# Side-chain swaps in a minibinder for a Larkinella lipocalin-like protein

The target is a lipocalin-like domain-containing protein from Larkinella.

Target sequence: MRLIVTLFILAISISACKKGGSDSDNVDPREQYYGIYDVDYSSKTIVGAIDLNEDSGKGILTFAKGDAANELKMTIEFTGFSSTTDVVKLDGTKFTVNRTRDQMRLGNKDYDAEFLSTGLFEGKLVTLTSVNTVNQNGTVVKWTRSYKGNRR

Starting binder: DEEEEALERLIRYLERLIRALAKMVRKQKGKHPDPHSARQELIYLLFQLQQMKPEVERELERAREEEERQ

All structures and outcomes here are computed predictions, not laboratory measurements.

## Design 1: lysine 29 to aspartate, phenylalanine 47 to tyrosine

The binder's loop residue Lys29 grazes the target's Asn53, while Phe47, on the binder's second helix, nestles among the target's Val47, Leu106, Tyr111, Gln136, Thr139 and Val141. What happens when they become aspartate and tyrosine?

Prediction: The pair comes out behind, so the start remains the running best. No reliable bound arrangement emerges, and neither swap can be singled out.

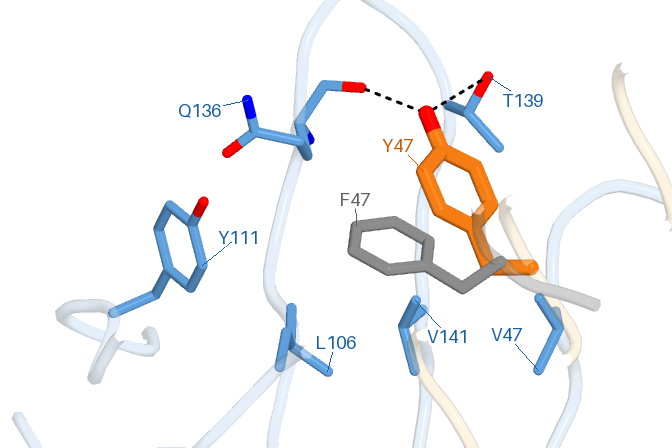
Phenylalanine 47 to tyrosine, with the old side chain gray, the new one orange and target residues, including Val47, Leu106 and Tyr111, blue. In every panel, a dashed line is a polar contact in that particular model; the text follows the consensus of the predictions, so the two can differ.

## Design 2: glutamine 40 to asparagine

Gln40, on the binder's second helix, brushes the target's Arg105, Leu106 and Gly107. Does a shorter amide matter?

Prediction: The swap is predicted to boost binding and joins the running best. Asn40 hydrogen-bonds to the backbone of the target's Arg105 and Gly107, probably because the shorter chain puts its amide at a suitable distance.

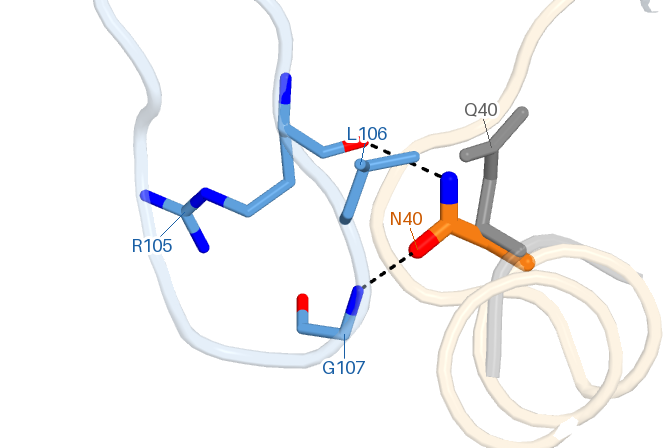
Glutamine 40 to asparagine, beside the target's Arg105, Leu106 and Gly107.

## Design 3: histidine 36 to tyrosine, phenylalanine 47 to tyrosine

The binder's loop residue His36 skims the target's Arg105, and Phe47 occupies the pocket around the target's Val47 and Tyr111. How do tyrosines fare at both?

Prediction: This is a predicted loss, and both swaps are dropped. The binder cannot be placed reliably. Tyr47, shared with design 1, is a suspect, though not isolated.

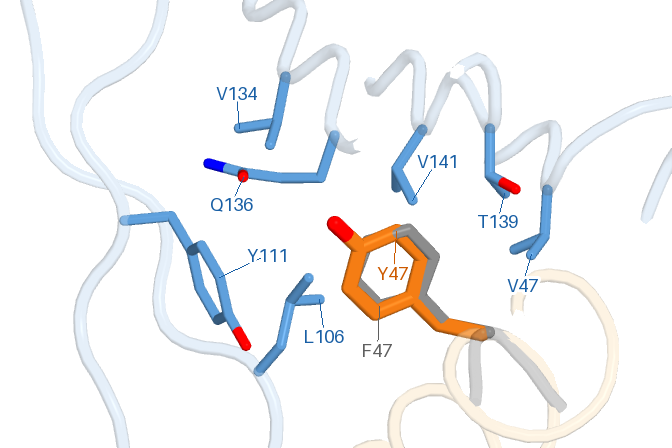
Phenylalanine 47 to tyrosine, among the target's Val47, Leu106, Tyr111 and Val141.

## Design 4: phenylalanine 47 to arginine

The binder's Phe47 rests against the target's Val47, Leu106, Tyr111 and Val141. Can arginine take its place?

Prediction: The design is expected to be a much weaker binder and is discarded. Its placement is uncertain, but a flexible, charged chain probably suits this largely nonpolar pocket poorly.

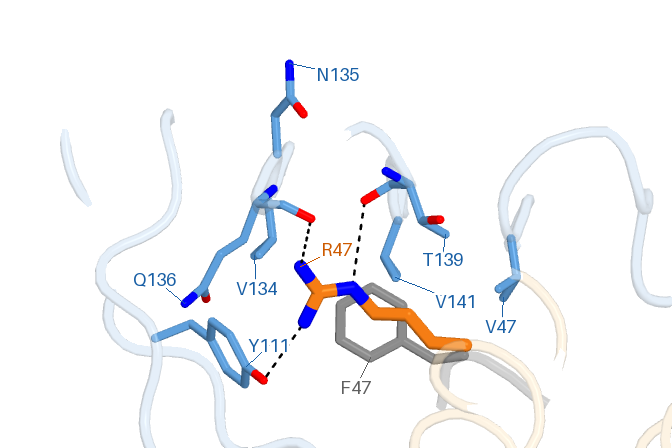
Phenylalanine 47 to arginine, near the target's Val47, Tyr111 and Val141.

## Design 5: histidine 36 to tyrosine, glutamine 51 to valine

The binder's His36 just reaches the target's Arg105, and Gln51, on the second helix, leans on the target's Thr139. What do tyrosine and valine bring?

Prediction: The gain is large, and both enter the running best. Tyr36 still only skims the target's Arg105, while Val51 meets its Gln136 and Thr139. The binder's Gln48 gains hydrogen bonds to the target's Tyr111 and Gln136, and Phe47 reaches the target's Val134. Compact valine may let the helix settle, but the credit belongs to the pair.

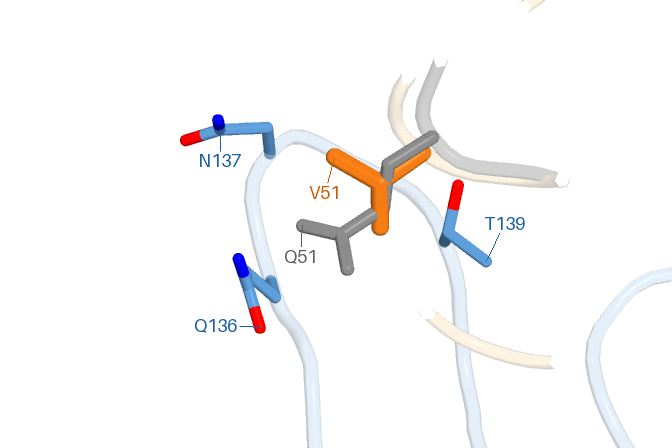
Glutamine 51 to valine, beside the target's Gln136, Asn137 and Thr139.

## Design 6: glutamate 2 to methionine, serine 37 to glutamate

Neither Glu2, on the binder's first helix, nor Ser37, in its loop, has a lasting target contact. Will methionine and glutamate make a difference?

Prediction: They are expected to reduce affinity sharply and are not kept. No dependable complex emerges, so contacts cannot explain the loss.

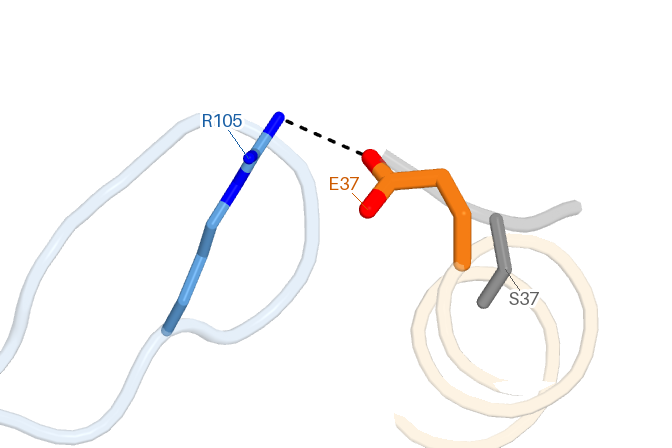
Serine 37 to glutamate, with the target's Arg105.

## Design 7: glutamine 48 to glutamate, glutamine 50 to serine

On the binder's second helix, Gln48 hydrogen-bonds to the target's Tyr111 and Gln136. Gln50 bonds to the backbone of the target's Val47 and Ala49, and through its own backbone to Thr139. What follows from glutamate and serine here?

Prediction: Expected binding is about level, so the running best stands. Glu48 keeps the target's Tyr111 and trades Gln136 for a salt bridge with Lys109. Ser50 retains only the backbone bond to the target's Thr139. Gains and losses may cancel.

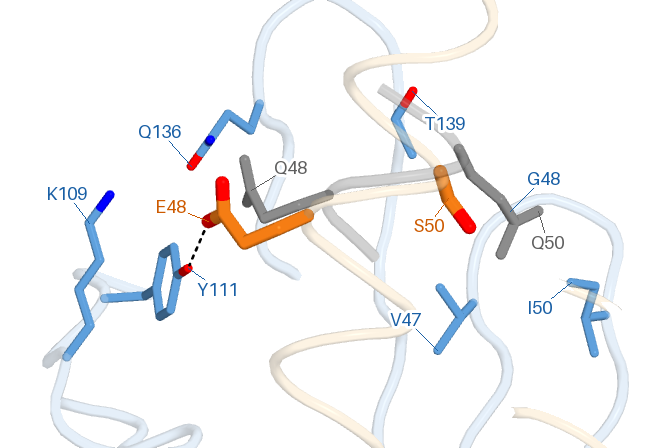
Glutamine 48 to glutamate and glutamine 50 to serine, near the target's Val47, Lys109, Tyr111 and Thr139.

## Design 8: phenylalanine 47 to tyrosine

The binder's Phe47 fills the pocket that now includes the target's Val134. What does adding a hydroxyl do on its own?

Prediction: The design comes out far behind and is set aside. Tyr47 hydrogen-bonds to the backbone of the target's Gln136 and Thr139, but the binder's Gln48 and Gln50 lose their respective bonds to those residues. The hydroxyl may compete with existing interactions.

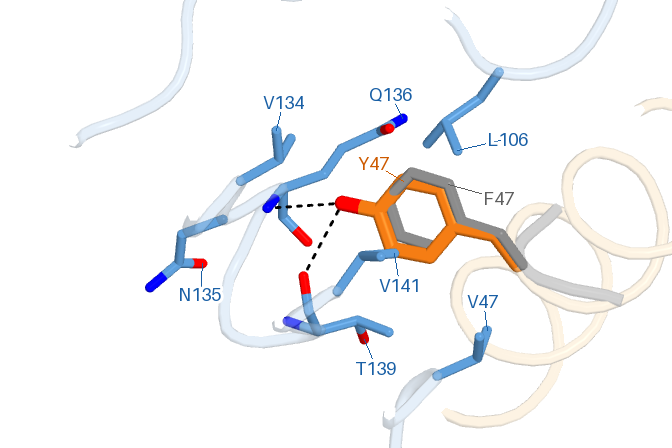
Phenylalanine 47 to tyrosine, among the target's Val47, Val134, Gln136 and Thr139.

## Design 9: glutamate 41 to glutamine, glutamine 50 to serine

Glu41, on the binder's second helix, lies against the target's Gly107, and Gln50 bonds to the target's Val47, Ala49 and Thr139. How do glutamine and serine fare together?

Prediction: They are expected to enhance affinity, and the running best takes both. Gln41 stays against the target's Gly107, and Ser50 keeps only the bond to Thr139. The binder's Leu46 regains the target's Leu52, and Glu55 bonds to the target's Asn137. The helix may shift favorably, though neither swap is tested alone.

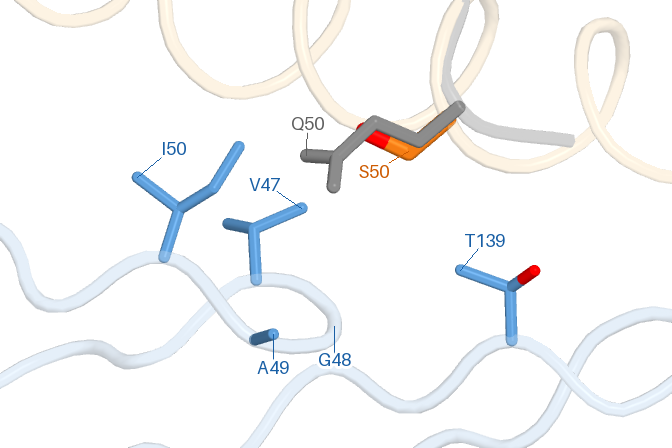
Glutamine 50 to serine, near the target's Val47, Ala49, Ile50 and Thr139.

## Design 10: tyrosine 44 to glutamine, serine 50 to leucine

Tyr44, on the binder's second helix, covers the target's Leu106, Gly107 and Tyr111, while Ser50's backbone bonds to the target's Thr139. What about glutamine and leucine instead?

Prediction: The pair is predicted to diminish binding and is dropped. Gln44 hydrogen-bonds to the target's Leu106 and Asn108 but leaves Tyr111, and Leu50 reaches the target's Val47 and Ile50. The binder's Phe47 and Gln48 also lose contacts. Removing the ring may loosen this patch, although leucine could be responsible.

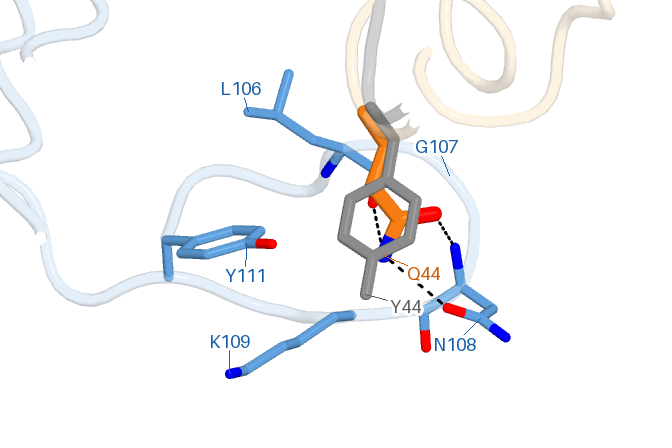
Tyrosine 44 to glutamine, beside the target's Leu106, Gly107, Asn108 and Tyr111.

## Design 11: arginine 58 to glutamine

Arg58, farther along the binder's second helix, makes no consistent target contact. Does its charge count?

Prediction: Expected affinity is essentially unchanged, and the running best keeps arginine. Gln58 also stays clear of the target, which probably explains the indifference.

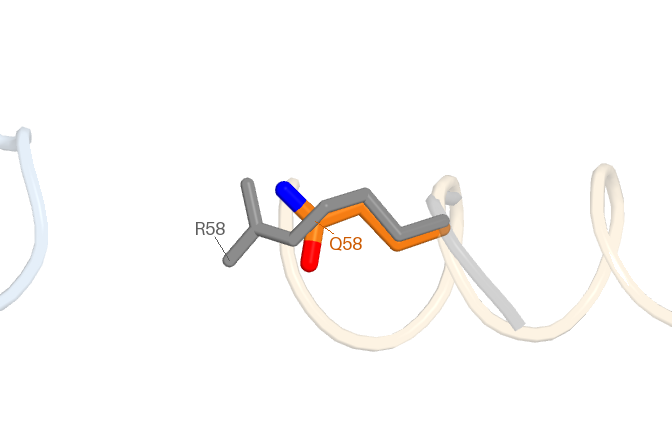
Arginine 58 to glutamine, with no target residue close enough to show.

## Design 12: glycine 30 to threonine

Gly30, in the binder's loop, makes glancing contact with the target's Asp55. What happens when it acquires a side chain?

Prediction: Threonine comes out ahead and joins the running best. Thr30 hydrogen-bonds to the target's Asp55 through both backbone and side chain, and the binder's His32 gains the target's Phe78. A hydroxyl suits a carboxylate partner, and replacing glycine may steady the loop.

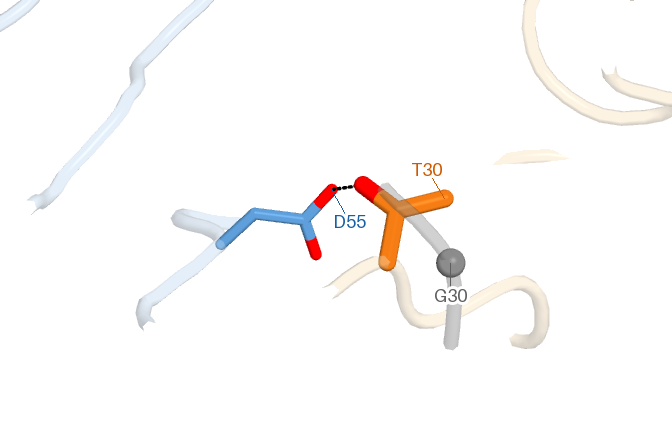
Glycine 30 to threonine, beside the target's Asp55.

## Design 13: serine 37 to glutamate

The binder's Ser37 still has no regular target partner. What does glutamate do alone?

Prediction: A large predicted loss follows, so serine stays. Glu37 has no lasting partner either, leaving the result unexplained by contacts. Serine may help shape the loop leading into the second helix, and this swap could account for design 6.

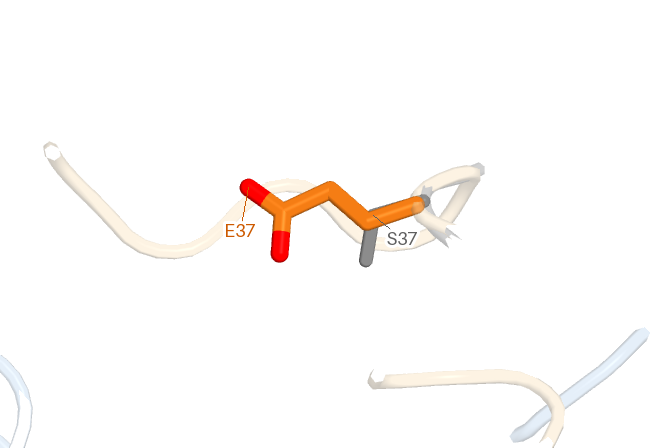
Serine 37 to glutamate, with no target residue near enough to draw.

## Design 14: arginine 39 to lysine

Arg39, on the binder's second helix, hydrogen-bonds to the backbone and side chain of the target's Asn53 and forms a salt bridge with its Asp55. Is lysine equivalent?

Prediction: The design is expected to be a stronger binder and becomes the running best. Lys39 gives up the backbone bond, keeps the other links and lies against the target's Asp55. The binder's Ile43 gains the target's Thr45. The slimmer cation may allow a closer fit.

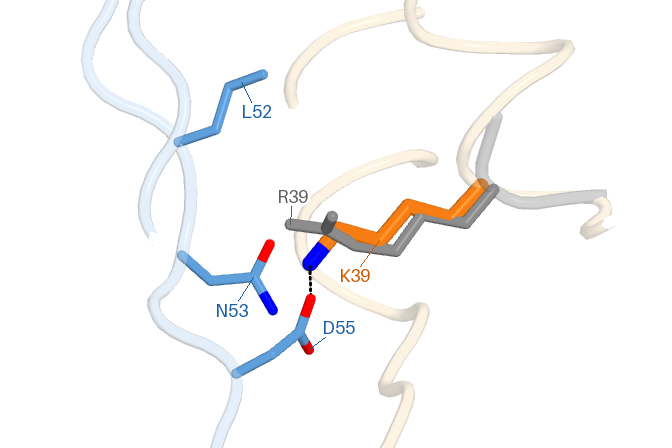
Arginine 39 to lysine, near the target's Leu52, Asn53 and Asp55.

## Design 15: lysine 31 to phenylalanine

The binder's loop residue Lys31 lightly touches the target's Tyr41, Ser56, Gly57, Lys58 and Phe78. How does a ring fare here?

Prediction: It is expected to reduce affinity, and lysine stays. Phe31 settles on the target's Gly57, but the binder's Thr30 loses the target's Asp55 and His32 loses the target's Phe78. Accommodating the ring probably displaces the loop.

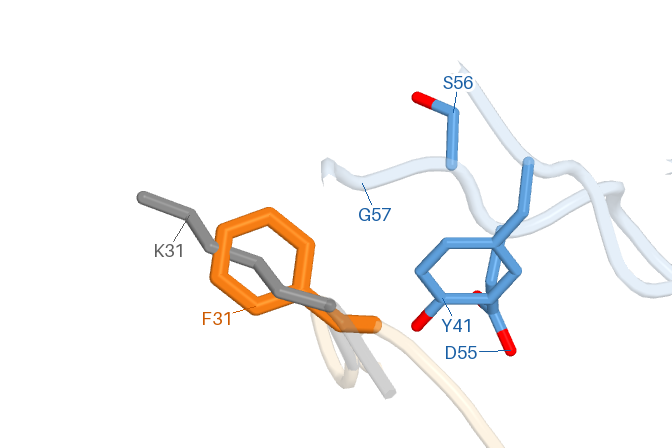
Lysine 31 to phenylalanine, near the target's Tyr41, Asp55, Ser56 and Gly57.

## Design 16: valine 51 to proline

The binder's Val51 sits against the target's Gln136 and Thr139. Can proline do the same job?

Prediction: Proline is predicted to diminish binding greatly and is rejected. It only grazes the target's Thr139, and the binder's Gln28, Gln48 and Ser50 lose hydrogen bonds to the target. Lacking a backbone NH, proline likely distorts the helix.

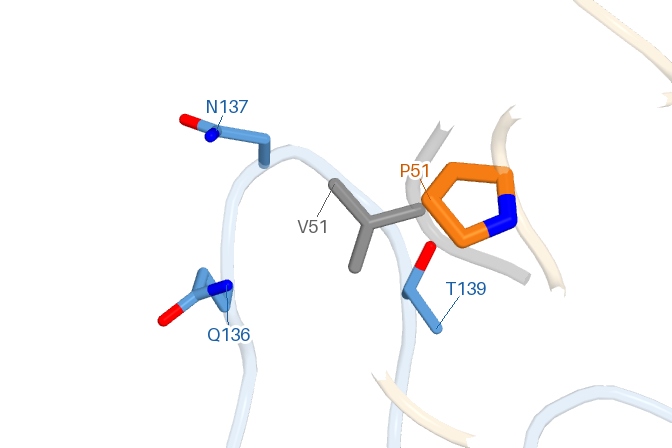
Valine 51 to proline, beside the target's Gln136, Asn137 and Thr139.

## Design 17: glutamate 55 to isoleucine

Glu55, on the binder's second helix, hydrogen-bonds to the target's Asn137. What if it turns nonpolar?

Prediction: There is no clear gain or loss, so the running best keeps glutamate. Ile55 merely brushes the target's Asn137, suggesting that this peripheral bond contributes little.

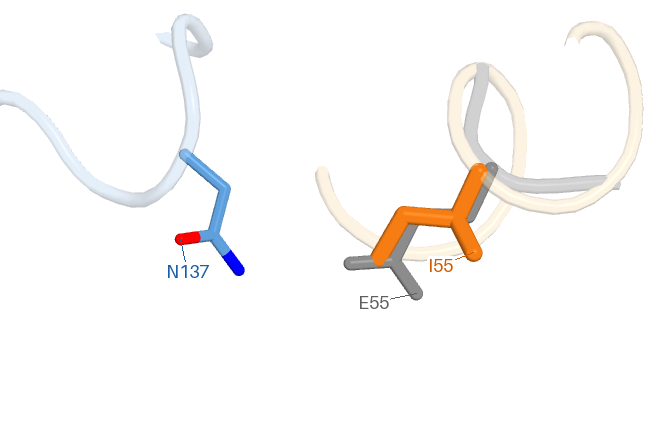
Glutamate 55 to isoleucine, beside the target's Asn137.

## Design 18: phenylalanine 47 to tyrosine

The binder's Phe47 still sits among the target's Val47, Leu106, Tyr111 and neighbors. How does tyrosine fare in the current background?

Prediction: It comes out about even and is not adopted. Tyr47 bonds to the backbone of the target's Val134, Gln136 and Thr139 but leaves Leu106, and the binder's Gln48 again loses the target's Gln136. Unlike in design 8, position 50 keeps its bond, so the hydroxyl's cost may depend on its surroundings.

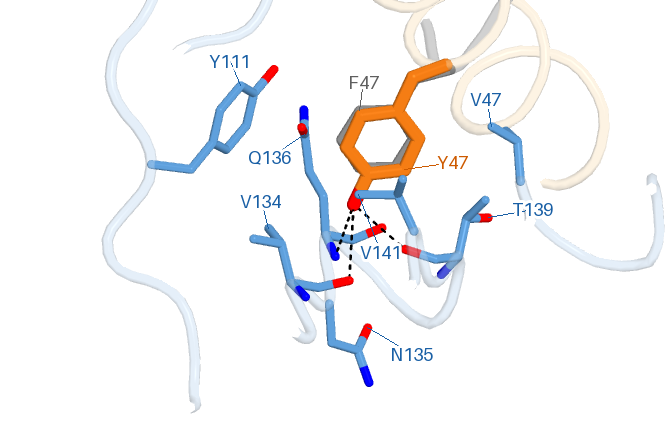
Phenylalanine 47 to tyrosine, among the target's Val47, Val134, Gln136 and Thr139.

## What this target wants from a binder

Design 14 is the overall best, with a confidently modelled interface and a large predicted gain over the start. It carries Thr30, Tyr36, Lys39, Asn40, Gln41, Ser50 and Val51.

Final binder: DEEEEALERLIRYLERLIRALAKMVRKQKTKHPDPYSAKNQLIYLLFQLSVMKPEVERELERAREEEERQ

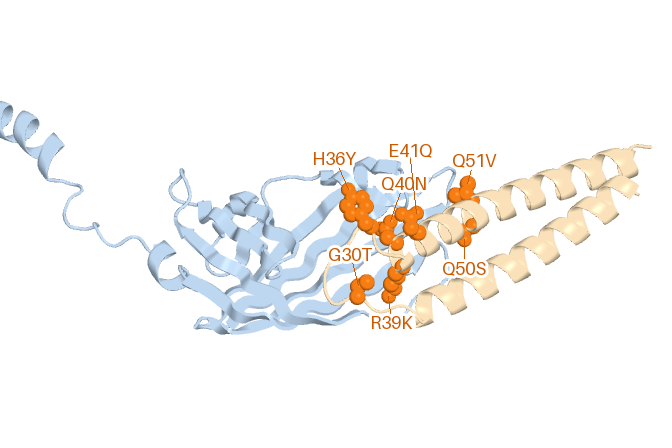
The final complex, with the target pale blue, the binder pale orange and side chains that differ from the start as orange spheres.

The predictions favor a largely nonpolar center on the binder's second helix. Phe47 fills the pocket around the target's Val47, Leu106, Tyr111 and Val141, while the binder's Ile43 and Leu46 cover the target's Leu52. The binder's Tyr44, Ser50 and Val51 are also favored, though the evidence for choosing them comes mainly from paired swaps.

Around that center, the predictions favor well-placed polar groups: a short amide at binder position 40 for the backbone of the target's Arg105 and Gly107, and threonine at 30 and lysine at 39 for the target's Asp55. Binder positions 55 and 58 tolerate the swaps tried.

In the binder, the predictions argue against arginine at 47, proline at 51, phenylalanine at 31 and glutamate at 37, even though that last position has no steady target contact. Tyrosine at 47 at best breaks even, since extra hydrogen bonds appear to offer little when they displace existing ones.